# Redesigning a minibinder for a hemerythrin-like protein

The target was a hemerythrin-like domain-containing protein from Alphaproteobacteria.

Target sequence: MDQDITLGGRTGLPEDLLFLTRKHPRGTWRGQSALAGTGEIWLANHDYFRAITAKIADQLTRLREDGETTYDSAPALRRHIGSLLGSLDGHHRIEDHHYFPAFQRVEPRLVRGFEILDADHHLIHDAIDELAAVTQASLRRLGQAEGVMTSDQKYAVDDLAATVDRIAPLLRQHLADEEDIVIQLILERAKADPEFGA

Starting binder sequence: MSEEELEEFRESFENLSLREILRFFASQLKKAFDNMWDNDEAVDIFGGLLKAFDKFIDAYSNGNEDDAFEAFVDTFERFFLDD

This is the structural model for those sequences.
Amino acid sequence: MDQDITLGGRTGLPEDLLFLTRKHPRGTWRGQSALAGTGEIWLANHDYFRAITAKIADQLTRLREDGETTYDSAPALRRHIGSLLGSLDGHHRIEDHHYFPAFQRVEPRLVRGFEILDADHHLIHDAIDELAAVTQASLRRLGQAEGVMTSDQKYAVDDLAATVDRIAPLLRQHLADEEDIVIQLILERAKADPEFGA
Amino acid sequence: MSEEELEEFRESFENLSLREILRFFASQLKKAFDNMWDNDEAVDIFGGLLKAFDKFIDAYSNGNEDDAFEAFVDTFERFFLDD
Repeated sequence: MDQDITLGGRTGLPEDLLFLTRKHPRGTWRGQSALAGTGEIWLANHDYFRAITAKIADQLTRLREDGETTYDSAPALRRHIGSLLGSLDGHHRIEDHHYFPAFQRVEPRLVRGFEILDADHHLIHDAIDELAAVTQASLRRLGQAEGVMTSDQKYAVDDLAATVDRIAPLLRQHLADEEDIVIQLILERAKADPEFGA
Repeated sequence: MSEEELEEFRESFENLSLREILRFFASQLKKAFDNMWDNDEAVDIFGGLLKAFDKFIDAYSNGNEDDAFEAFVDTFERFFLDD
């Protein structure tokens, strides 16, 4: 009950917010017609954010292990990080403006859950700004050269990798907790209103 | 896209339910997702689809079906005009 609910301090949502989770376990979600539409897009977005974050981390790991850059190293990182940051910001804007208010009206017992997720969005927005700034600074130091990295280039890659490593677990926790509220609400409400998840 | 092809697409769109439109977005997102690990173009396609979906939902939720239609058509023309 008194556990830390702040992103970065929690390992999951408070149990009193998970009453729908027990009715709609994650293993049962695949193929349900109630998710056709909004639910499928929601899960696709989340799968994307997880995958692109893993791809970025892998690129940085390879750079550090190889000790060398190629002409394409910095442009590829800039492209993928830019895609993550832009897509994540857009996703949260749609949630805050359209979906979360509607979901709170249909299930008042989850209002505290949506408040936690909304607070998460503020922290993630700050993380997005930090990652954008570190990316710009680090990729400028890395440059677009081929060959063995200088000490400064290695430091730049280390700075970017450290930032990604700190942010990625926050994002993973937020995405999972959001799914535990949103997808289950869609599935439960579709029983009485088949058009709810459309 | 020819003028005839565009008109045929518009007629098809007028008959699609919201769910059918959303399933179209979902299917194209999944296709891009399945290719994105080794294909940077697929990453760009995924991002473009998300932006198009954002525009579509924003317009549709506000009752502006003409703007929602344009967002959907622009996506179809840009990324997915295939046989």

All structures, and all judgments of whether a substitution helped binding, hurt it or made no difference, were computed rather than measured.

## V43I

The first design lengthened V43, on the binder's third helix, which rested against target I52 and H80. Predicted affinity roughly matched that of the starting binder, which remained the template for further changes. Isoleucine kept the H80 contact but traded I52 for target K55, so the extra carbon seemed to shift the packing without improving it.

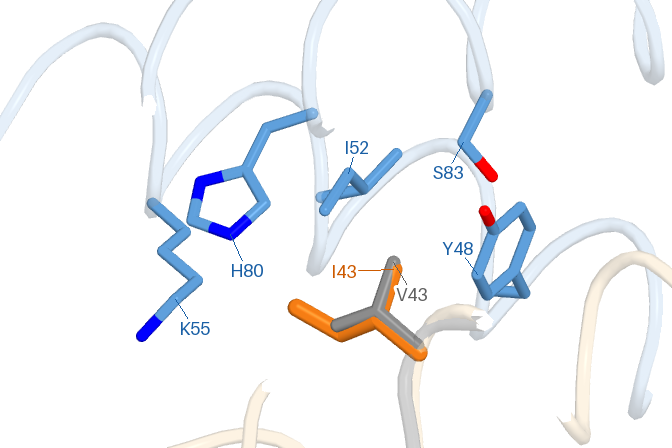
V43I, with the old side chain in gray, the new one in orange, and target residues including I52, K55 and H80 in blue. Only one of the repeated predictions is pictured each time, with dashes for its possible hydrogen bonds; only those that persist from model to model count as bonds in the text.

## L22N

L22, on the binder's second helix, nestled against target G37, I41 and A198. Changing it to asparagine loosened the predicted hold. N22 still met G37 and I41 but lost A198, and its polar amide was probably a poor match for this nonpolar patch.

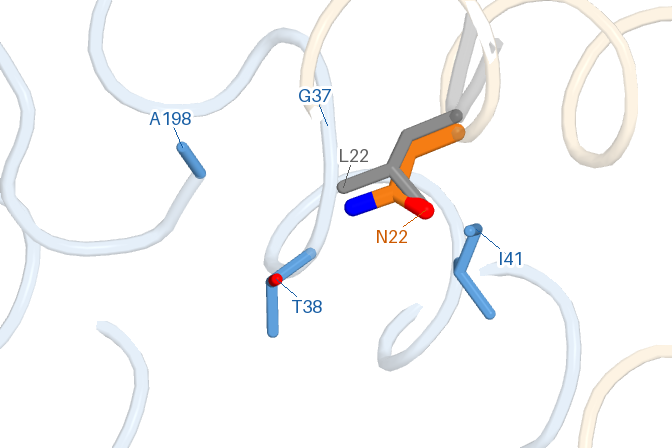
L22N beside target G37, T38, I41 and A198.

## L22V

The next design put valine in place of the same leucine, against target G37, I41 and A198. This left the modelled grip looser than the template's. The valine could not be placed reliably, so its contacts offered no explanation. Possibly a shorter side chain, branched close to the backbone, could not fill the space despite being hydrophobic.

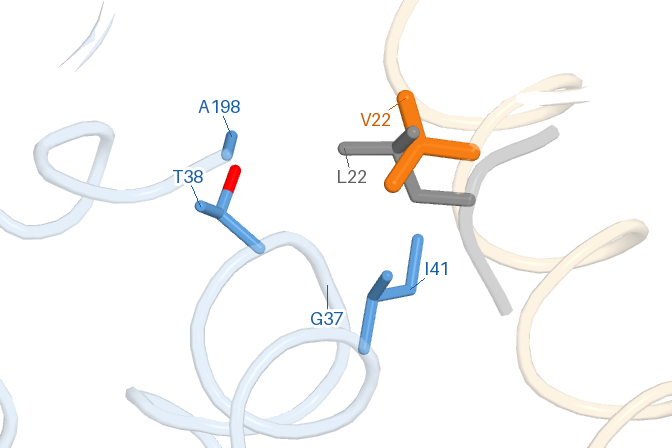
L22V with target G37, T38, I41 and A198.

## R19N+M36Y+L50Y

Binder R19 formed a salt bridge with target E195 and a hydrogen bond to the backbone of P194. Binder M36 lay against target Y48, A51 and I52, and binder L50 against target N45. Applied to the template, R19N+M36Y+L50Y was predicted to strongly disfavor binding.

No dependable bound arrangement emerged. Two bulky tyrosines may have crowded the interface while the arginine's polar bonds were lost, but the effects could not be separated.

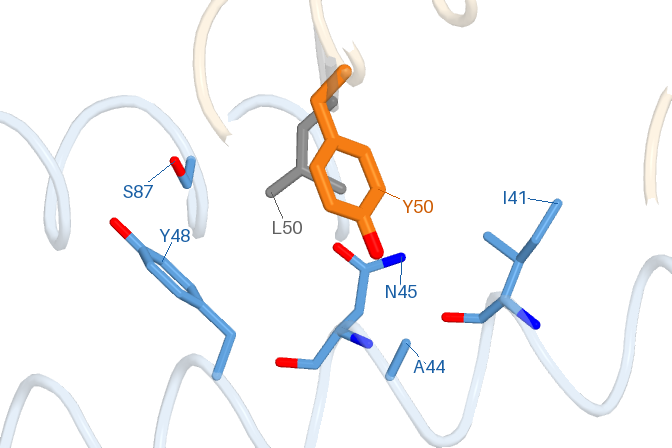
L50Y laid onto the earlier design's pose, near target N45, Y48 and S87.

## L22A+L29F+F53R

Binder L22, L29 and F53 all converged on target I41, with L22 also touching target G37 and A198, and L29 touching A44. Carrying L22A+L29F+F53R, the binder was expected to attach far less firmly. Its position on the target became uncertain. Shrinking one side chain, enlarging another and adding a charge plausibly dismantled the hydrophobic cluster around I41.

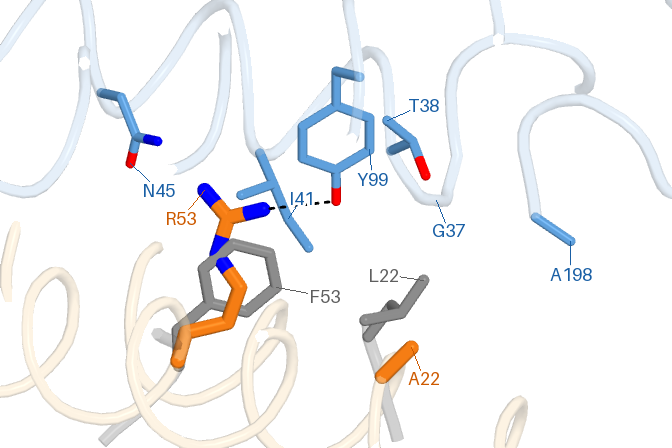
L22A and F53R among target G37, I41, N45, Y99 and A198.

## L22D

Aspartate now replaced the binder leucine that covered target G37, I41 and A198. L22D made the binder much less sticky in the prediction, and left no trustworthy picture of its contacts. It fared worse than the similarly sized asparagine, probably because stripping water from a charged group costs more than stripping it from a neutral amide.

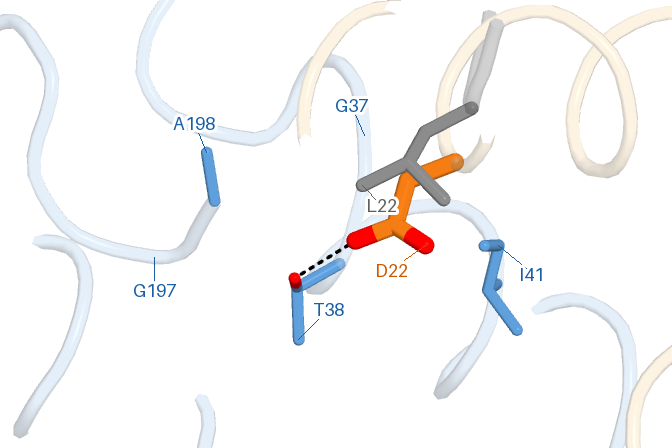
L22D near target G37, I41, G197 and A198.

## R19A+W37D+D40E

Binder R19 engaged target P194 and E195, while binder W37 lay across target A54, K55 and D58, with a backbone hydrogen bond to K55. Binder D40 paired with target R79 and hydrogen-bonded to H80. With R19A+W37D+D40E, computed affinity decreased.

E40 kept the H80 bond but not the salt bridge, A19 only grazed target A198, and D37 hardly reached K55. Binder L18 and M36 lost contacts too. Removing two large side chains likely weakened both ends of the second helix's footprint.

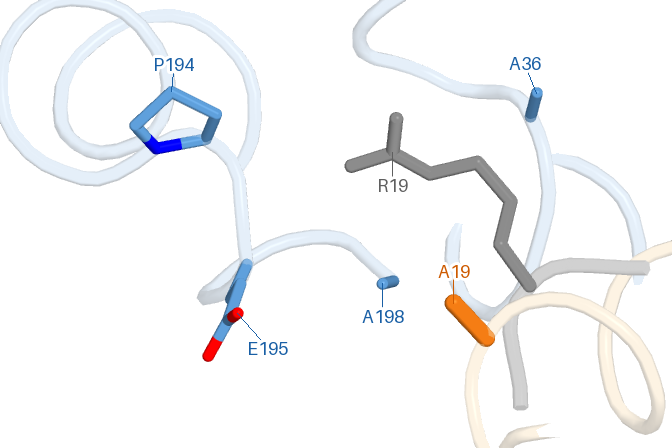
R19A with target A36, P194, E195 and A198.

## L50Q

L50, on the binder's third helix, presented a purely hydrophobic side chain to the polar target residue N45. Changing it to glutamine tightened the predicted hold, and this design became the template.

Q50 hydrogen-bonded to target N45 and S87 and also leaned on Y48. An amide can both donate and accept hydrogen bonds, so it probably satisfied polar groups that leucine could only cover.

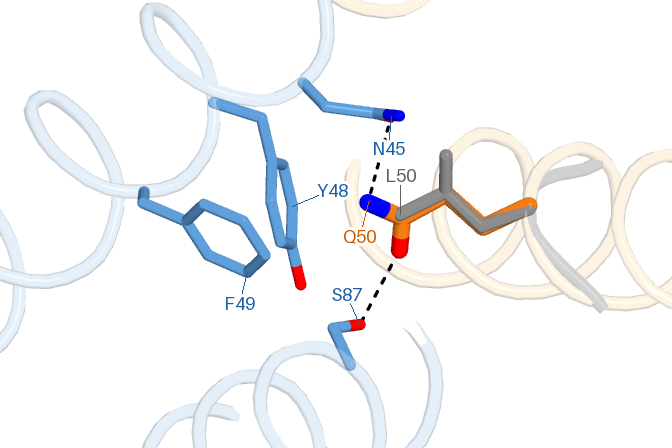
L50Q among target N45, Y48, F49 and S87.

## R19H+R23H+L29Y

In the new template, binder R19 bonded to the target backbone at A36 and P194 and touched A198. Binder R23 met target A36, and binder L29 met target I41 and A44. R19H+R23H+L29Y left the modelled hold looser.

H19 rested on target E195 without the backbone bonds, H23 hydrogen-bonded to target E40, and Y29 added target N45. These gains apparently did not make up for arginine's reach, although contacts also slipped at binder W37, D40 and V43.

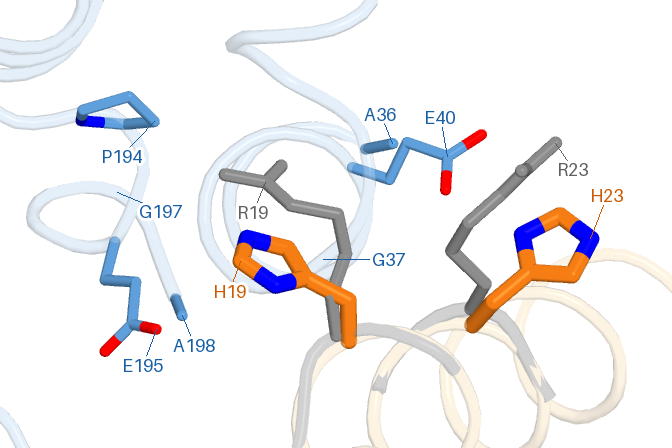
R19H and R23H near target A36, E40, P194 and E195.

## K30W+F46I+D54T

Binder K30 had no steady partner, whereas F46 and D54 touched target Y48 and I94, respectively. Applied to the template, K30W+F46I+D54T was computed to disfavor binding.

W30 reached target A44 and D47, and the other two positions kept their partners. However, binder L22 lost target I41 and A198, as binder F25 and A26 came against I41. The second helix may have settled into a poorer fit, though no single substitution could be blamed.

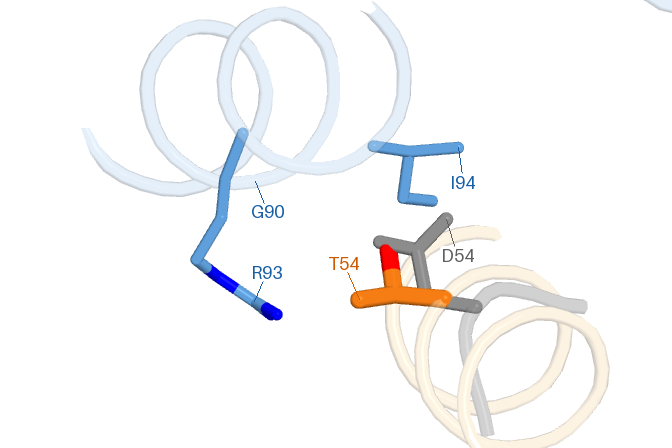
D54T beside target G90, R93 and I94.

## M36L

M36, late in the binder's second helix, contacted target Y48, A51 and I52. With leucine there, the binder was expected to attach about as firmly, and the template kept methionine. L36 retained Y48 and A51, lost I52, and made a backbone hydrogen bond to target K55 as binder W37 lost its own. A hydrophobic side chain of similar size seemed to serve equally well.

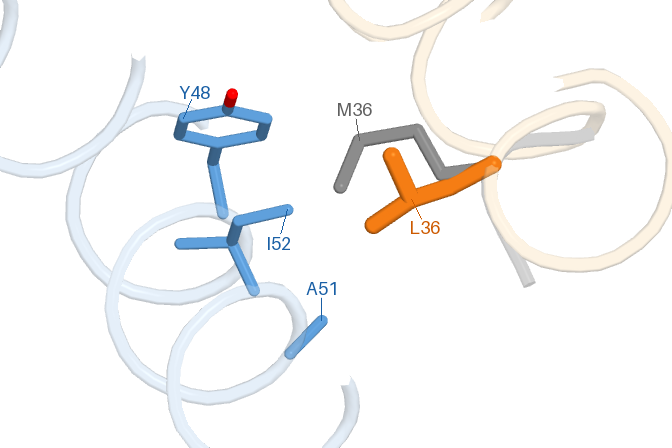
M36L against target Y48, A51 and I52.

## M36Y+W37D+D54Q

Binder M36 and W37 together covered target Y48, A51, I52, A54, K55 and D58, while binder D54 touched target I94. Predicted affinity fell with M36Y+W37D+D54Q.

Y36 met Y48 and K55 but gave up A51 and I52, D37 merely brushed K55, and Q54 added target G90. Lost hydrophobic coverage was a likely cause. Both M36Y and W37D had appeared in earlier setbacks, but neither was tested alone.

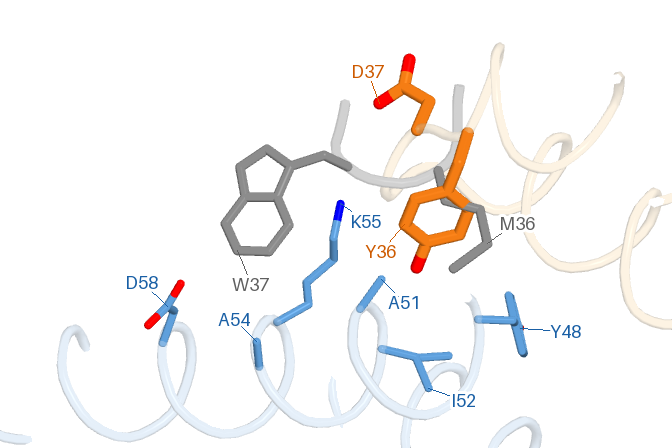
M36Y and W37D along target Y48, A51, I52, A54, K55 and D58.

## R23K+D40E+D44E

This design made three charge-preserving substitutions. In the template, binder R23 touched target A36, binder D40 engaged target K55, R79 and H80, and binder D44 formed a salt bridge with R79. R23K+D40E+D44E made the modelled binder neither noticeably more nor less sticky, and was not kept.

K23 still met A36, and E40 held on to K55 and H80, while E44 had no stable partner. The R79 salt bridge therefore appeared dispensable in this setting.

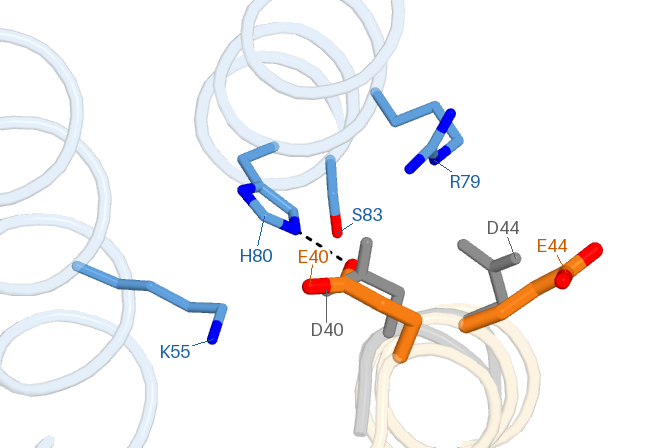
D40E and D44E near target K55, R79, H80 and S83.

## V43I+D54N+D58I

Along the binder's third helix, V43 touched target I52, K55 and H80, and D54 touched target I94. Binder D58 formed a salt bridge with target R93 and a hydrogen bond with H98. With V43I+D54N+D58I, predicted affinity increased, and the design became the template.

I43 contacted I52 and K55, N54 stayed on I94, and I58 joined it there, giving up the aspartate's polar bonds. Since V43I alone had been neutral in the starting binder, the gain more likely came from replacing two acidic groups near the hydrophobic I94. Neither of those substitutions was isolated, however.

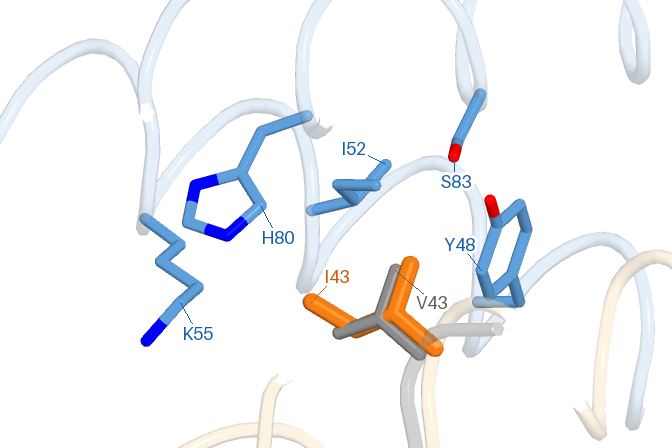
V43I with target Y48, I52, K55, H80 and S83.

## L22I+N54I+I57R

Binder L22 sat on target G37, I41 and A198, binder N54 touched target I94, and binder I57 only skimmed target H98 and Y99. The computed effect of L22I+N54I+I57R was a looser hold.

I22 kept leucine's partners, I54 added target G90, and R57 lay against I94 and hydrogen-bonded to H98. Elsewhere, binder L18, I43 and I58 parted from target A198, I52 and I94, respectively. The new side chains may have displaced useful neighbors, but the contacts did not identify a culprit.

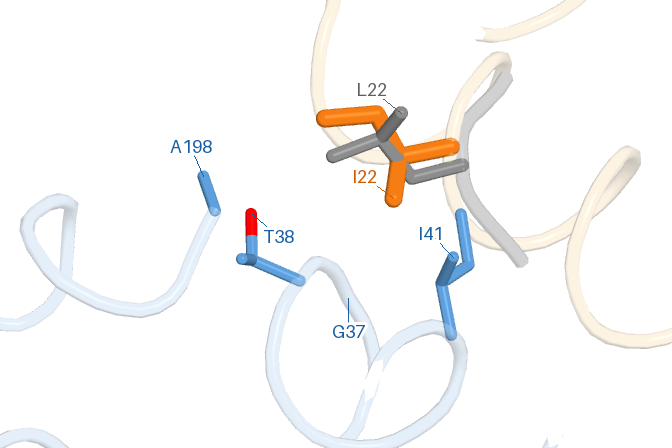
L22I beside target G37, T38, I41 and A198.

## I57V

This design trimmed binder I57, which made only glancing contact with target H98 and Y99. Applied to the template, I57V was predicted to be roughly neutral for binding and was not adopted. V57 rested against Y99, and the missing carbon probably mattered little at the rim of the interface.

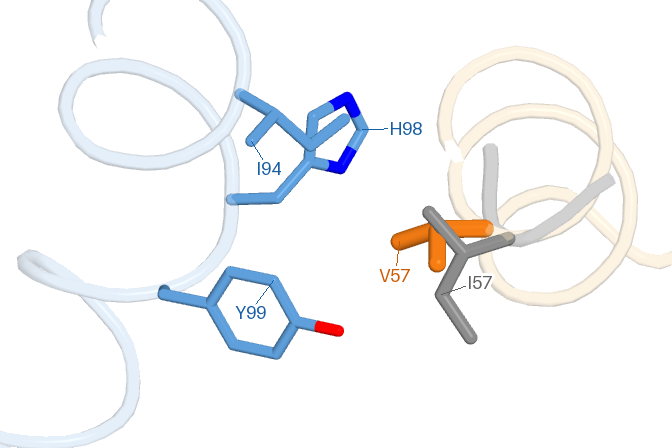
I57V near target I94, H98 and Y99.

## The final design: V43I+L50Q+D54N+D58I

The best design combined L50Q with V43I+D54N+D58I, all on the third helix. It was predicted to bind far better than the starting binder, with a confidently modelled interface.

Final binder sequence: MSEEELEEFRESFENLSLREILRFFASQLKKAFDNMWDNDEAIDIFGGLQKAFNKFIIAYSNGNEDDAFEAFVDTFERFFLDD

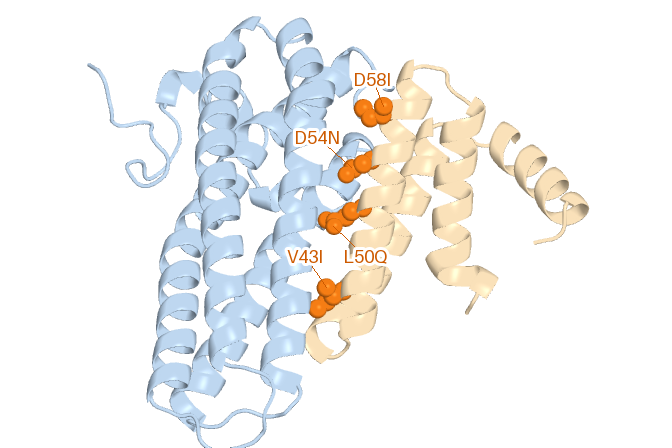
The final complex, with the target in pale blue, the binder in pale orange, and the side chains changed by V43I+L50Q+D54N+D58I as orange spheres.

## What this target wants from a binder

The predictions favored a hydrophobic face with polar groups placed where the target could answer them. Binder L22, L29 and F53 surrounded target I41, while binder F33, M36, W37, I43 and F46 covered the target helix around Y48, I52 and K55. Leucine was preferred at binder position 22, whereas 36 accepted methionine or leucine, and 43 and 57 accepted valine or isoleucine.

The clearest polar preference was glutamine at binder position 50, bridging target N45 and S87. Binder R19 reached the target backbone, and either acidic residue at position 40 bonded to target H80. Near target I94, the favored design carried uncharged N54 and hydrophobic I58.

The predictions argued against smaller, polar and especially acidic residues at binder position 22. Designs that replaced R19 or W37, or put aromatic rings at 29 or 36, also fared worse, although those warnings came only from combined substitutions.